Mutations in a minibinder against a Campylobacter DUF3037 protein

The surface covered by the binder, on a DUF3037 domain-containing protein from Campylobacter, comprised a helical face rich in aromatic and aliphatic side chains, the edge of a strand and several adjoining loops. The binder was a 74-residue miniprotein. None of these designs was made or assayed, so all structures and outcomes are predictions.

Target sequence: MELAKYKVIHWYMDKLSLEFLNIGVVAFSDTAFKFELIGDDLIKKMSSASFINKKILTYTVNYINSLLSRVSSEKELEQALSKEYFDNFRFGQTQLFRAFDGLDTELNELFYRYVYYKFGAKRDKPQSVNKEHIKEAVRELADRDFRNSIKVKKRDGFDFSLIIKDKEYPSILGSIENKEDISRAFSRQLEIPNFSGIYGITTPELRITNKTAMFKDALLKVGYDPIQFANENQIYDSLEKLLGVA

Starting binder: GYTAEQAFKIFLRIFQKDDDFEIDGELFDDGRFDFNFKLSNGRKIKLTFSSLETLKEFMDANYDEFLEEYLELN

The two are predicted to dock like this:
């Protein structure tokens, strides 16, 4: 297992826009720097789905590929980004993660979750699809990596409960973009005085919009802590952060 | 290589040849470039380059596509 970081690459149709497309991921550690960008198939699908011209995206990707091909570390990335640049792309916030299966494998998983899933092979799907997988991952991580600090218990009406420093946090997994999930969360907390719980956001990355911000604020007002639980790495980081704060 | 005005004209010509766009742009006194696209479906895109060097890097990364216009200017 290796400590690593990643950033999602955002492309904006206008640099002043709050809306963007995810077009790639960079992942790096002390010993490696890797990246993956959308290819011809995804460029075609994204251009059709977003009503953006294929030529513009292709030229943009070629430029970013040229830029990143000369980068071998986080420091070199920061140096490249501090220079004059094409204003229509930005790198997202640096995220920490554990590279359990190696950086190349984890990069492919990150690319699938942030980029490919939205526009690629979405046959089945949705973001919250595998709640049982997430439940199992939470239980496994608590038993192995947080054995003496975090416990997982069954709680009727909730997906599970986390026990942290002798406090119980009834938890619901859901997409913040799914009204049924949000409605279920609000109805569950109504019967618990002084409620404090966790809403595990199952989407890989929240796009900042007024709507998603309003839902997160509403969850906070009713006693949920909205925390990212979309994949095993985000689960680990969220559990570690909860333990450190509690 | 290119002057700022040459790079500006080359960029416009490449996209002006394509019937899918209406494009215009502005070369600012401080060396910044804006290129405004209006797609046939009415969607608007604005590409912005902070300098001549950045625009040159964008064009160099797409050399095969810009080669004909480069040869016409030289």
């Amino acid at each position: 297992m290796e400590l690593a970081k990643y950033k999602v690459i955002h492309w904006y149709m206008d640099k002043l826009s709050l809306e963007f497309l995810n077009i790639g991921v960079v992942a790096f550690s002390d010993t490696a720097f890797k990246f993956e960008l959308i290819g011809d198939d995804l460029i075609k699908k994204m251009s059709s789905a977003s009503f953006i011209n294929k030529k513009i995206l292709t030229y943009t990707v070629n430029y970013i590929n040229s830029l990143l091909s000369r980068v071998s570390s986080e420091k070199e990335l920061e140096q490249a980004l501090s220079k004059e640049y094409f204003d229509n792309f930005r790198f997202g916030q640096t995220q920490l993660f554990r590279a359990f299966d190696g950086l190349d494998t984890e990069l492919n998983e990150l690319f699938y979750r942030y980029v490919y899933y939205k526009f690629g092979a979405k046959r089945d799907k949705p973001q919250s699809v595998n709640k049982e997988h997430i439940k199992e991952a939470v239980r496994e991580l608590a038993d192995r990596d947080f054995r003496n600090s975090i416990k997982v218990k069954k709680r009727d009406g909730f997906d599970f409960s986390l026990i942290i420093k002798d406090k119980e946090y009834p938890s619901i997994l859901g997409s913040i973009e799914n009204k049924e999930d949000i409605s279920r969360a609000f109805s569950r907390q109504l019967e618990i005085p002084n409620f404090s719980g966790i809403y595990g956001i199952t989407t890989p990355e929240l796009r900042i919009t007024n709507k998603t911000a309003m839902f997160k604020d509403a969850l906070l007002k009713v006693g949920y802590d909205p925390i990212q639980f979309a994949n095993e790495n985000q689960i680990y980081d969220s559990l570690e952060k909860l333990l450190g704060v509690a | 290589g290119y002057t700022a005005e040459q790079a500006f004209k080359i960029f416009l010509r490449i996209f002006q040849k394509d019937d899918d766009f209406e494009i215009d742009g502005e070369l600012f006194d401080d060396g910044r470039f804006d290129f405004n696209f209006k797609l046939s479906n009415g969607r608007k895109i604005k590409l912005t380059f902070s300098s001549l060097e950045t625009l040159k890097e964008f064009m160099d990364a797409n050399y095969d596509e810009f080669l004909e216009e480069y040869l016409e200017l030289n």

Each design was compared with the parent sequence, meaning the best design up to that point. Mutated residues always belong to the binder.

1. Phe58, which lay against the target's Tyr59, Tyr63 and Phe86 from the second helix, was changed to Tyr, and Tyr70, which had no persistent contact, to Met. The modelled interface improved, and both mutations entered the parent sequence. Tyr58 kept its aromatic neighbours and also reached the target's Thr60. Since Met70 stayed clear of the target, the added hydroxyl was the likelier cause.

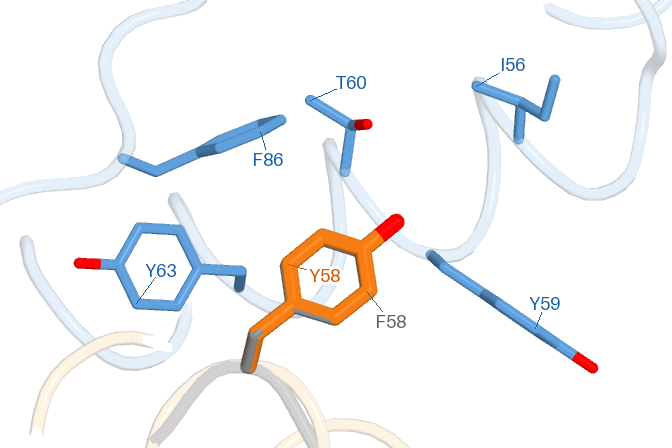
Phe58 to Tyr among the target's Tyr59, Thr60, Tyr63 and Phe86, with the old side chain gray, the new one orange and the target blue. Each close-up shows one of several predicted models, with close polar atoms joined by dashes; a bond that most other predictions lack is treated as absent in the text.

2. Phe49, on the third strand beside the target's Phe86, was mutated to Ile, and Thr54, touching the target's Tyr85 and Phe86, to Val. The design ranked lower. Both contacted the same partners, with Val54 adding the target's Glu84, but the binder's Tyr58 left Thr60 and its Ser51 no longer packed against Glu84. The substitutions may have disturbed neighbouring side chains.

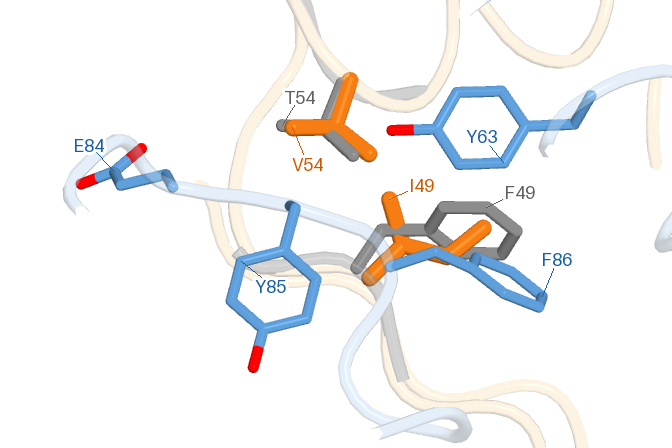
Thr54 to Val and Phe49 to Ile, with the target's Glu84, Tyr85 and Phe86.

3. Glu53, a second-helix residue without a lasting target contact, was changed to Lys. The ranking was essentially unchanged, and the parent sequence was retained. Lys53 only grazed the target's Glu84, probably too loosely for the opposite charges to help.

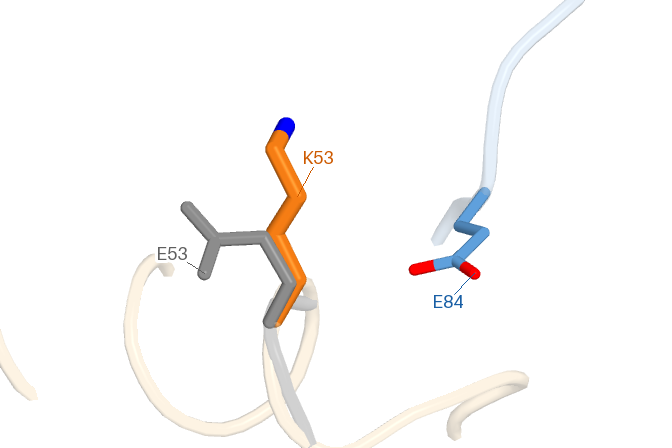
Glu53 to Lys near the target's Glu84, with the old binder superimposed on the new pose.

4. Phe21, resting on the target's Asn53 from the first strand, was mutated to His, and Ser51, a loop residue hydrogen-bonded to the target's Glu84, to Asn. The predicted effect was neutral, and neither was kept. His21 formed a hydrogen bond to Asn53, while Asn51 preserved the bond to Glu84 without packing against it, suggesting an even exchange.

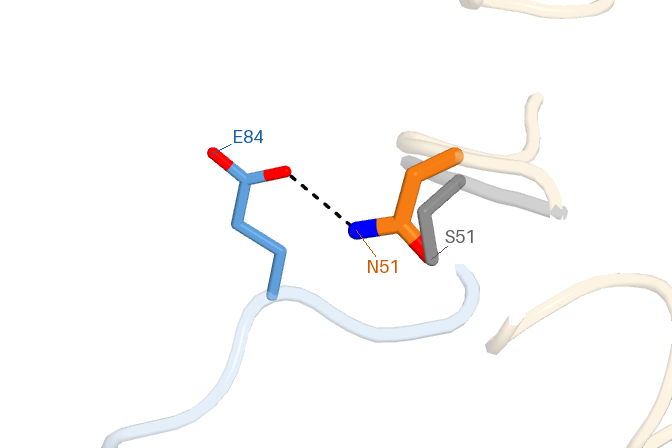
Ser51 to Asn beside the target's Glu84.

5. Tyr58, touching the target's Thr60 and the surrounding rings, was returned to Phe, while Phe66, against the target's Tyr59, became Tyr. The modelled interface deteriorated. Tyr66 kept its partner, but Phe58 no longer reached Thr60, and the salt bridge from the binder's Asp18 to the target's Lys55 disappeared. This again pointed to the hydroxyl at position 58, although Tyr66 may have contributed.

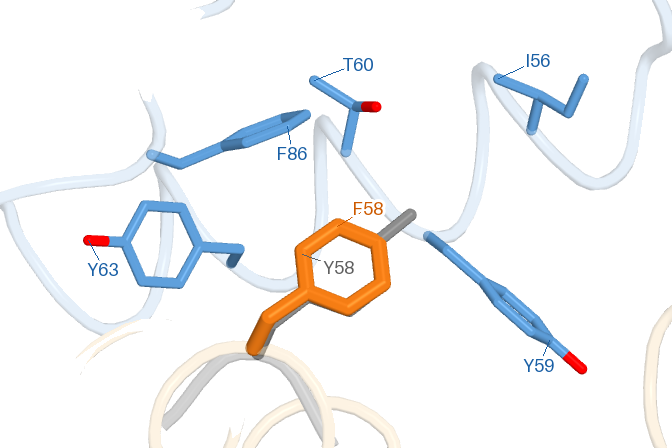
Tyr58 to Phe among the target's Tyr59, Thr60, Tyr63 and Phe86.

6. Lys46, whose backbone bonded to the target's Met13 and Asn88, was changed to Met, and Tyr58, in its aromatic cluster, to Trp. This design ranked much lower. Met46 reproduced the contacts of Lys, whereas Trp58 lost the target's Thr60 and Phe86. The larger ring probably fitted poorly, though the lost charge at position 46 could also have mattered.

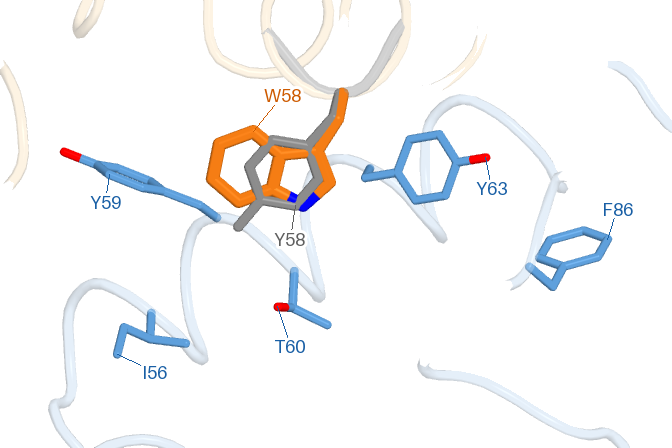
Tyr58 to Trp among the target's Tyr59, Thr60, Tyr63 and Phe86.

7. Thr54, against the target's Tyr85 and Phe86, was mutated to Leu, and Tyr58, a helical turn away beside the target's Tyr59 and Thr60, to Ile. The predicted effect was strongly negative. The binder shifted: Leu54 met the target's Tyr63 instead, Ile58 lost Tyr59 and Thr60, and the backbone bond from the binder's Lys46 to the target's Met13 broke. The reshaped helix face apparently could not sit as before.

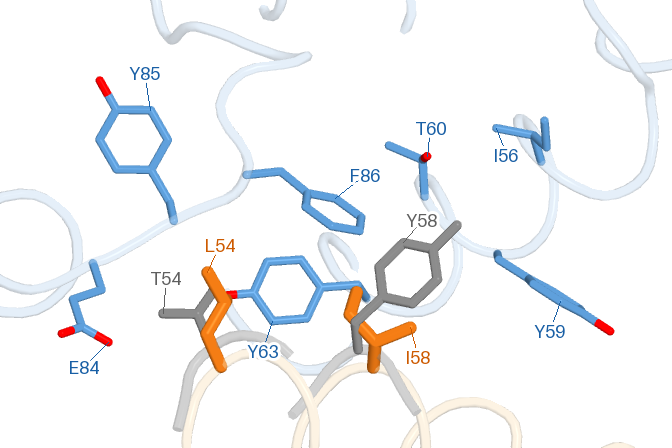
Tyr58 to Ile and Thr54 to Leu, with the target's Tyr59, Tyr63, Tyr85 and Phe86.

8. Leu39, on the second strand against the target's Ile52, was changed to Lys, and Leu47, on the third against the target's Ile56, Phe86 and Asn88, to Arg. The modelled interface deteriorated sharply, and no reliable binding arrangement emerged. Burying charges against this largely nonpolar patch was probably costly, but the two mutations could not be separated.

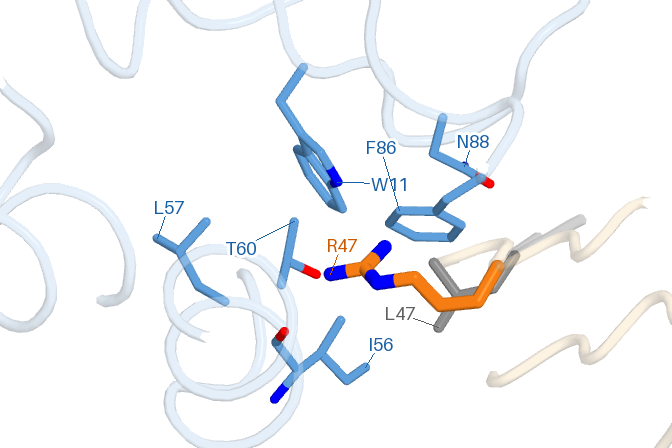
Leu47 to Arg, superimposed on the earlier pose, near the target's Ile56, Phe86 and Asn88.

9. Phe21, against the target's Asn53, and Tyr58, among the target's aromatic rings, were both mutated to Asn. The design ranked far below the parent sequence and could not be placed with confidence. A small amide at position 58 would be expected to leave those rings poorly covered, while the part played by Asn21 remained unknown.

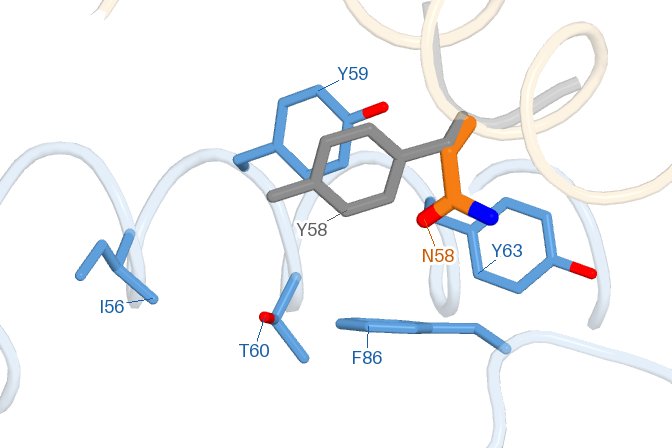
Tyr58 to Asn, with the target's Tyr59, Thr60, Tyr63 and Phe86.

10. Ile14, which brushed the target's Lys55 and Tyr59 from the first helix, was changed to Ala, and Thr54, beside the target's Tyr85 and Phe86, to Ile. The modelled interface held level, and the parent sequence stood. Ala14 only skimmed Lys55, and Ile54 kept its partners while adding the target's Glu84. Ile14 seemingly contributed little, and Ile, branched like Thr, appeared tolerable at position 54.

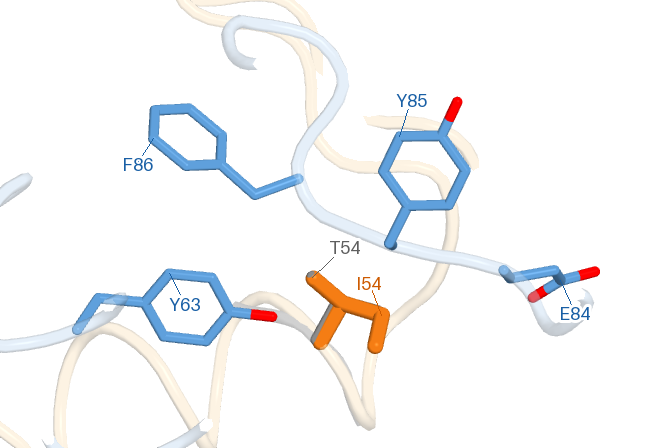
Thr54 to Ile beside the target's Glu84, Tyr85 and Phe86.

11. Thr48, which touched the target's Lys15 and made backbone bonds to its Asp87 and Asn88, was mutated to Arg, and Ala61, against the target's Tyr63, to Ser. The predicted effect was negative. Ser61 kept its contact, but Arg48 lost the backbone bonds and brought a positive charge close to Lys15. Repulsion plausibly loosened the strand.

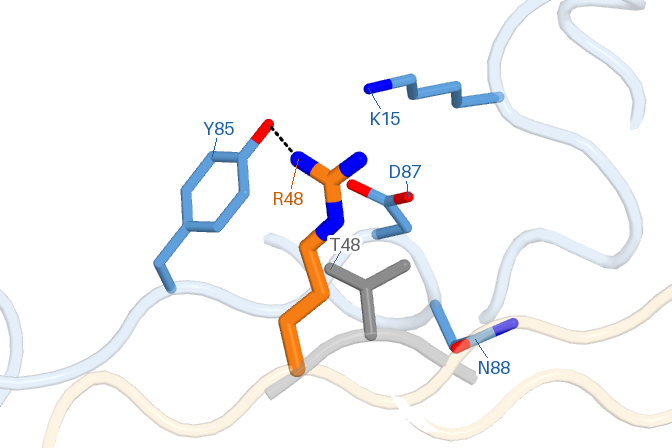
Thr48 to Arg near the target's Lys15, Asp87 and Asn88.

12. Thr48, backbone-bonded to the target's Asp87 and Asn88, was changed to Pro, and Thr54, against the target's Tyr85 and Phe86, to Glu. The ranking fell steeply, and the complex had no dependable geometry. Proline lacks an amide hydrogen and distorts strands, while Glu54 would put a charge beside aromatic rings and the target's Glu84. Either could have been responsible.

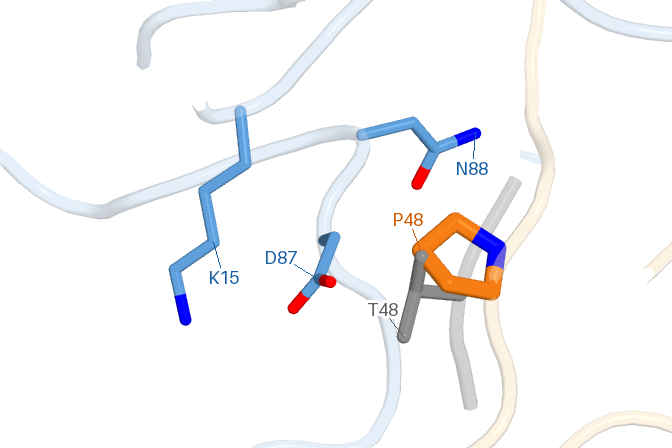
Thr48 to Pro, with the target's Lys15, Asp87 and Asn88.

13. Phe49, against the target's Phe86, was mutated to Leu, and Glu53, with no stable partner, to His. The predicted effect was severely negative, leaving the binder's position uncertain. Position 53 had tolerated Lys, and the Ile49 design had also ranked lower, so loss of the ring was the likelier cause. The contacts alone did not explain so large a drop.

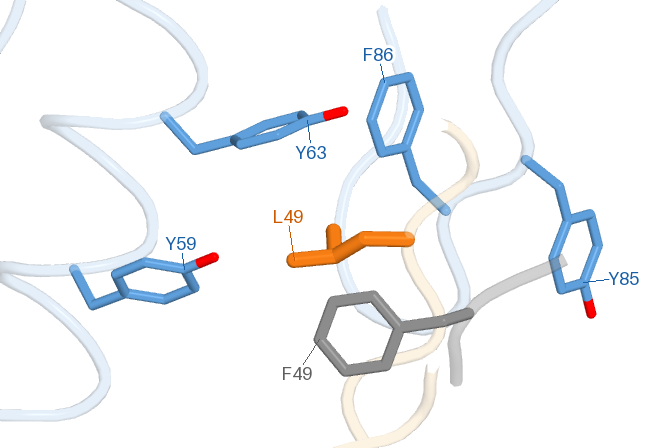
Phe49 to Leu, with the target's Tyr59, Tyr63, Tyr85 and Phe86.

14. Phe21, against the target's Asn53, was changed to Ile, and Asn41, a loop residue just touching the target's Phe51, to Ser. The design ranked higher and became the parent sequence. Ile21 contacted both Asn53 and the target's Ile56, Ser41 settled against Phe51, and the binder's Asp18 and Leu39 gained contacts with Asn53. Smaller side chains may have allowed a closer approach, though neither mutation was examined alone.

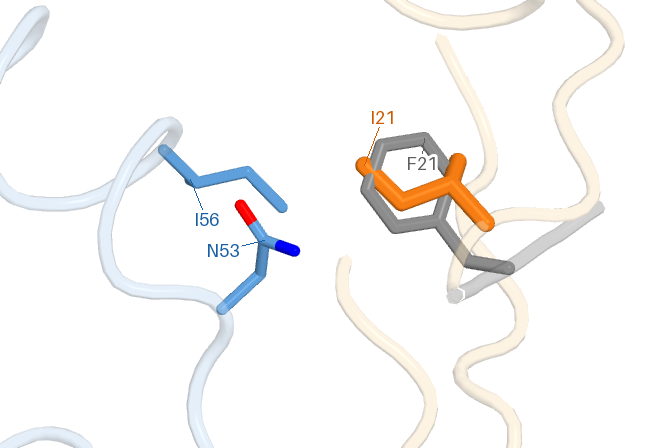
Phe21 to Ile beside the target's Asn53 and Ile56.

15. Ile14, in glancing contact with the target's Lys55 and Tyr59, was mutated to His. The modelled interface improved, and the mutation was kept. His14 packed against Tyr59 and hydrogen-bonded to it, which neither Ile nor Ala had done. This probably outweighed the loss of the binder's Ile21 contact with the target's Ile56 and of a hydrogen bond from its Tyr58 to the target's Thr60.

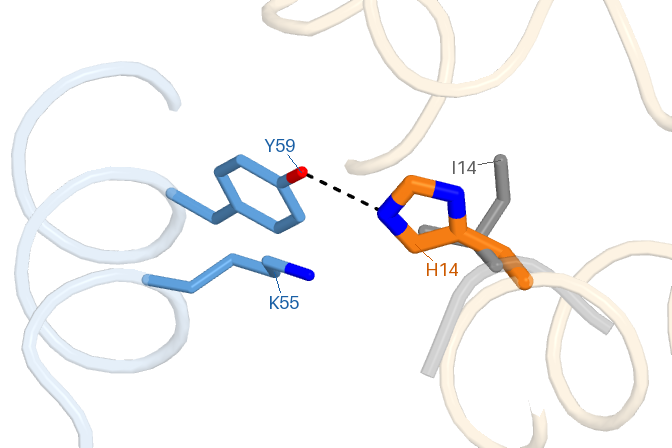
Ile14 to His beside the target's Lys55 and Tyr59.

The best design carried His14, Ile21, Ser41, Tyr58 and Met70. It ranked far above the starting binder, and its interface was predicted with confidence.

Final binder: GYTAEQAFKIFLRHFQKDDDIEIDGELFDDGRFDFNFKLSSGRKIKLTFSSLETLKEYMDANYDEFLEEMLELN

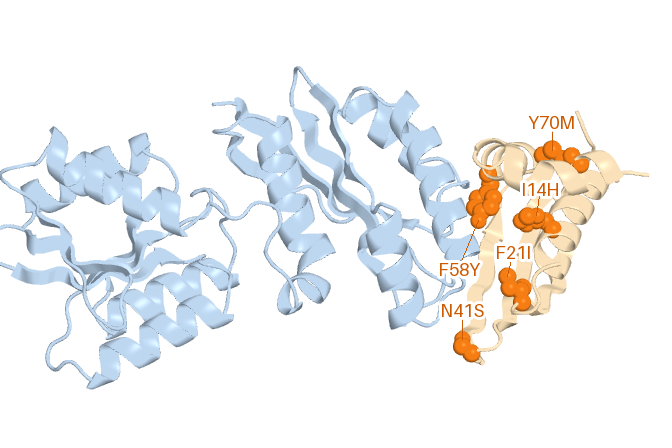
The final complex, with the target pale blue, the binder pale orange and the mutated side chains as orange spheres.

The predictions favored a binder that enclosed the target's Tyr59 and Tyr63. Tyr suited binder position 58, between these rings, and His at 14 offered Tyr59 both packing and a hydrogen bond, alongside the binder's Phe15, Asn62, Glu65 and Phe66. Around the target's Phe51, Ile52, Asn53 and Ile56, the preferred combination was nonpolar Ile21, Phe37 and Leu39 with a small Ser41. The binder's third strand lay along the target's Met13 and Asn88, held by backbone bonds from Lys46 and Thr48, and fared best with Leu47 and Phe49 intact. Salt bridges joined the binder's Asp18 and Arg43 to the target's Lys55 and Glu19, respectively.

The predictions disfavored designs with charges at binder positions 39 and 47, Arg or Pro at 48, an aliphatic residue at 49, Leu or Glu at 54, or Phe, Trp, Ile or Asn at 58. Each of these arrived with a second mutation, so the individual preferences remain inferences.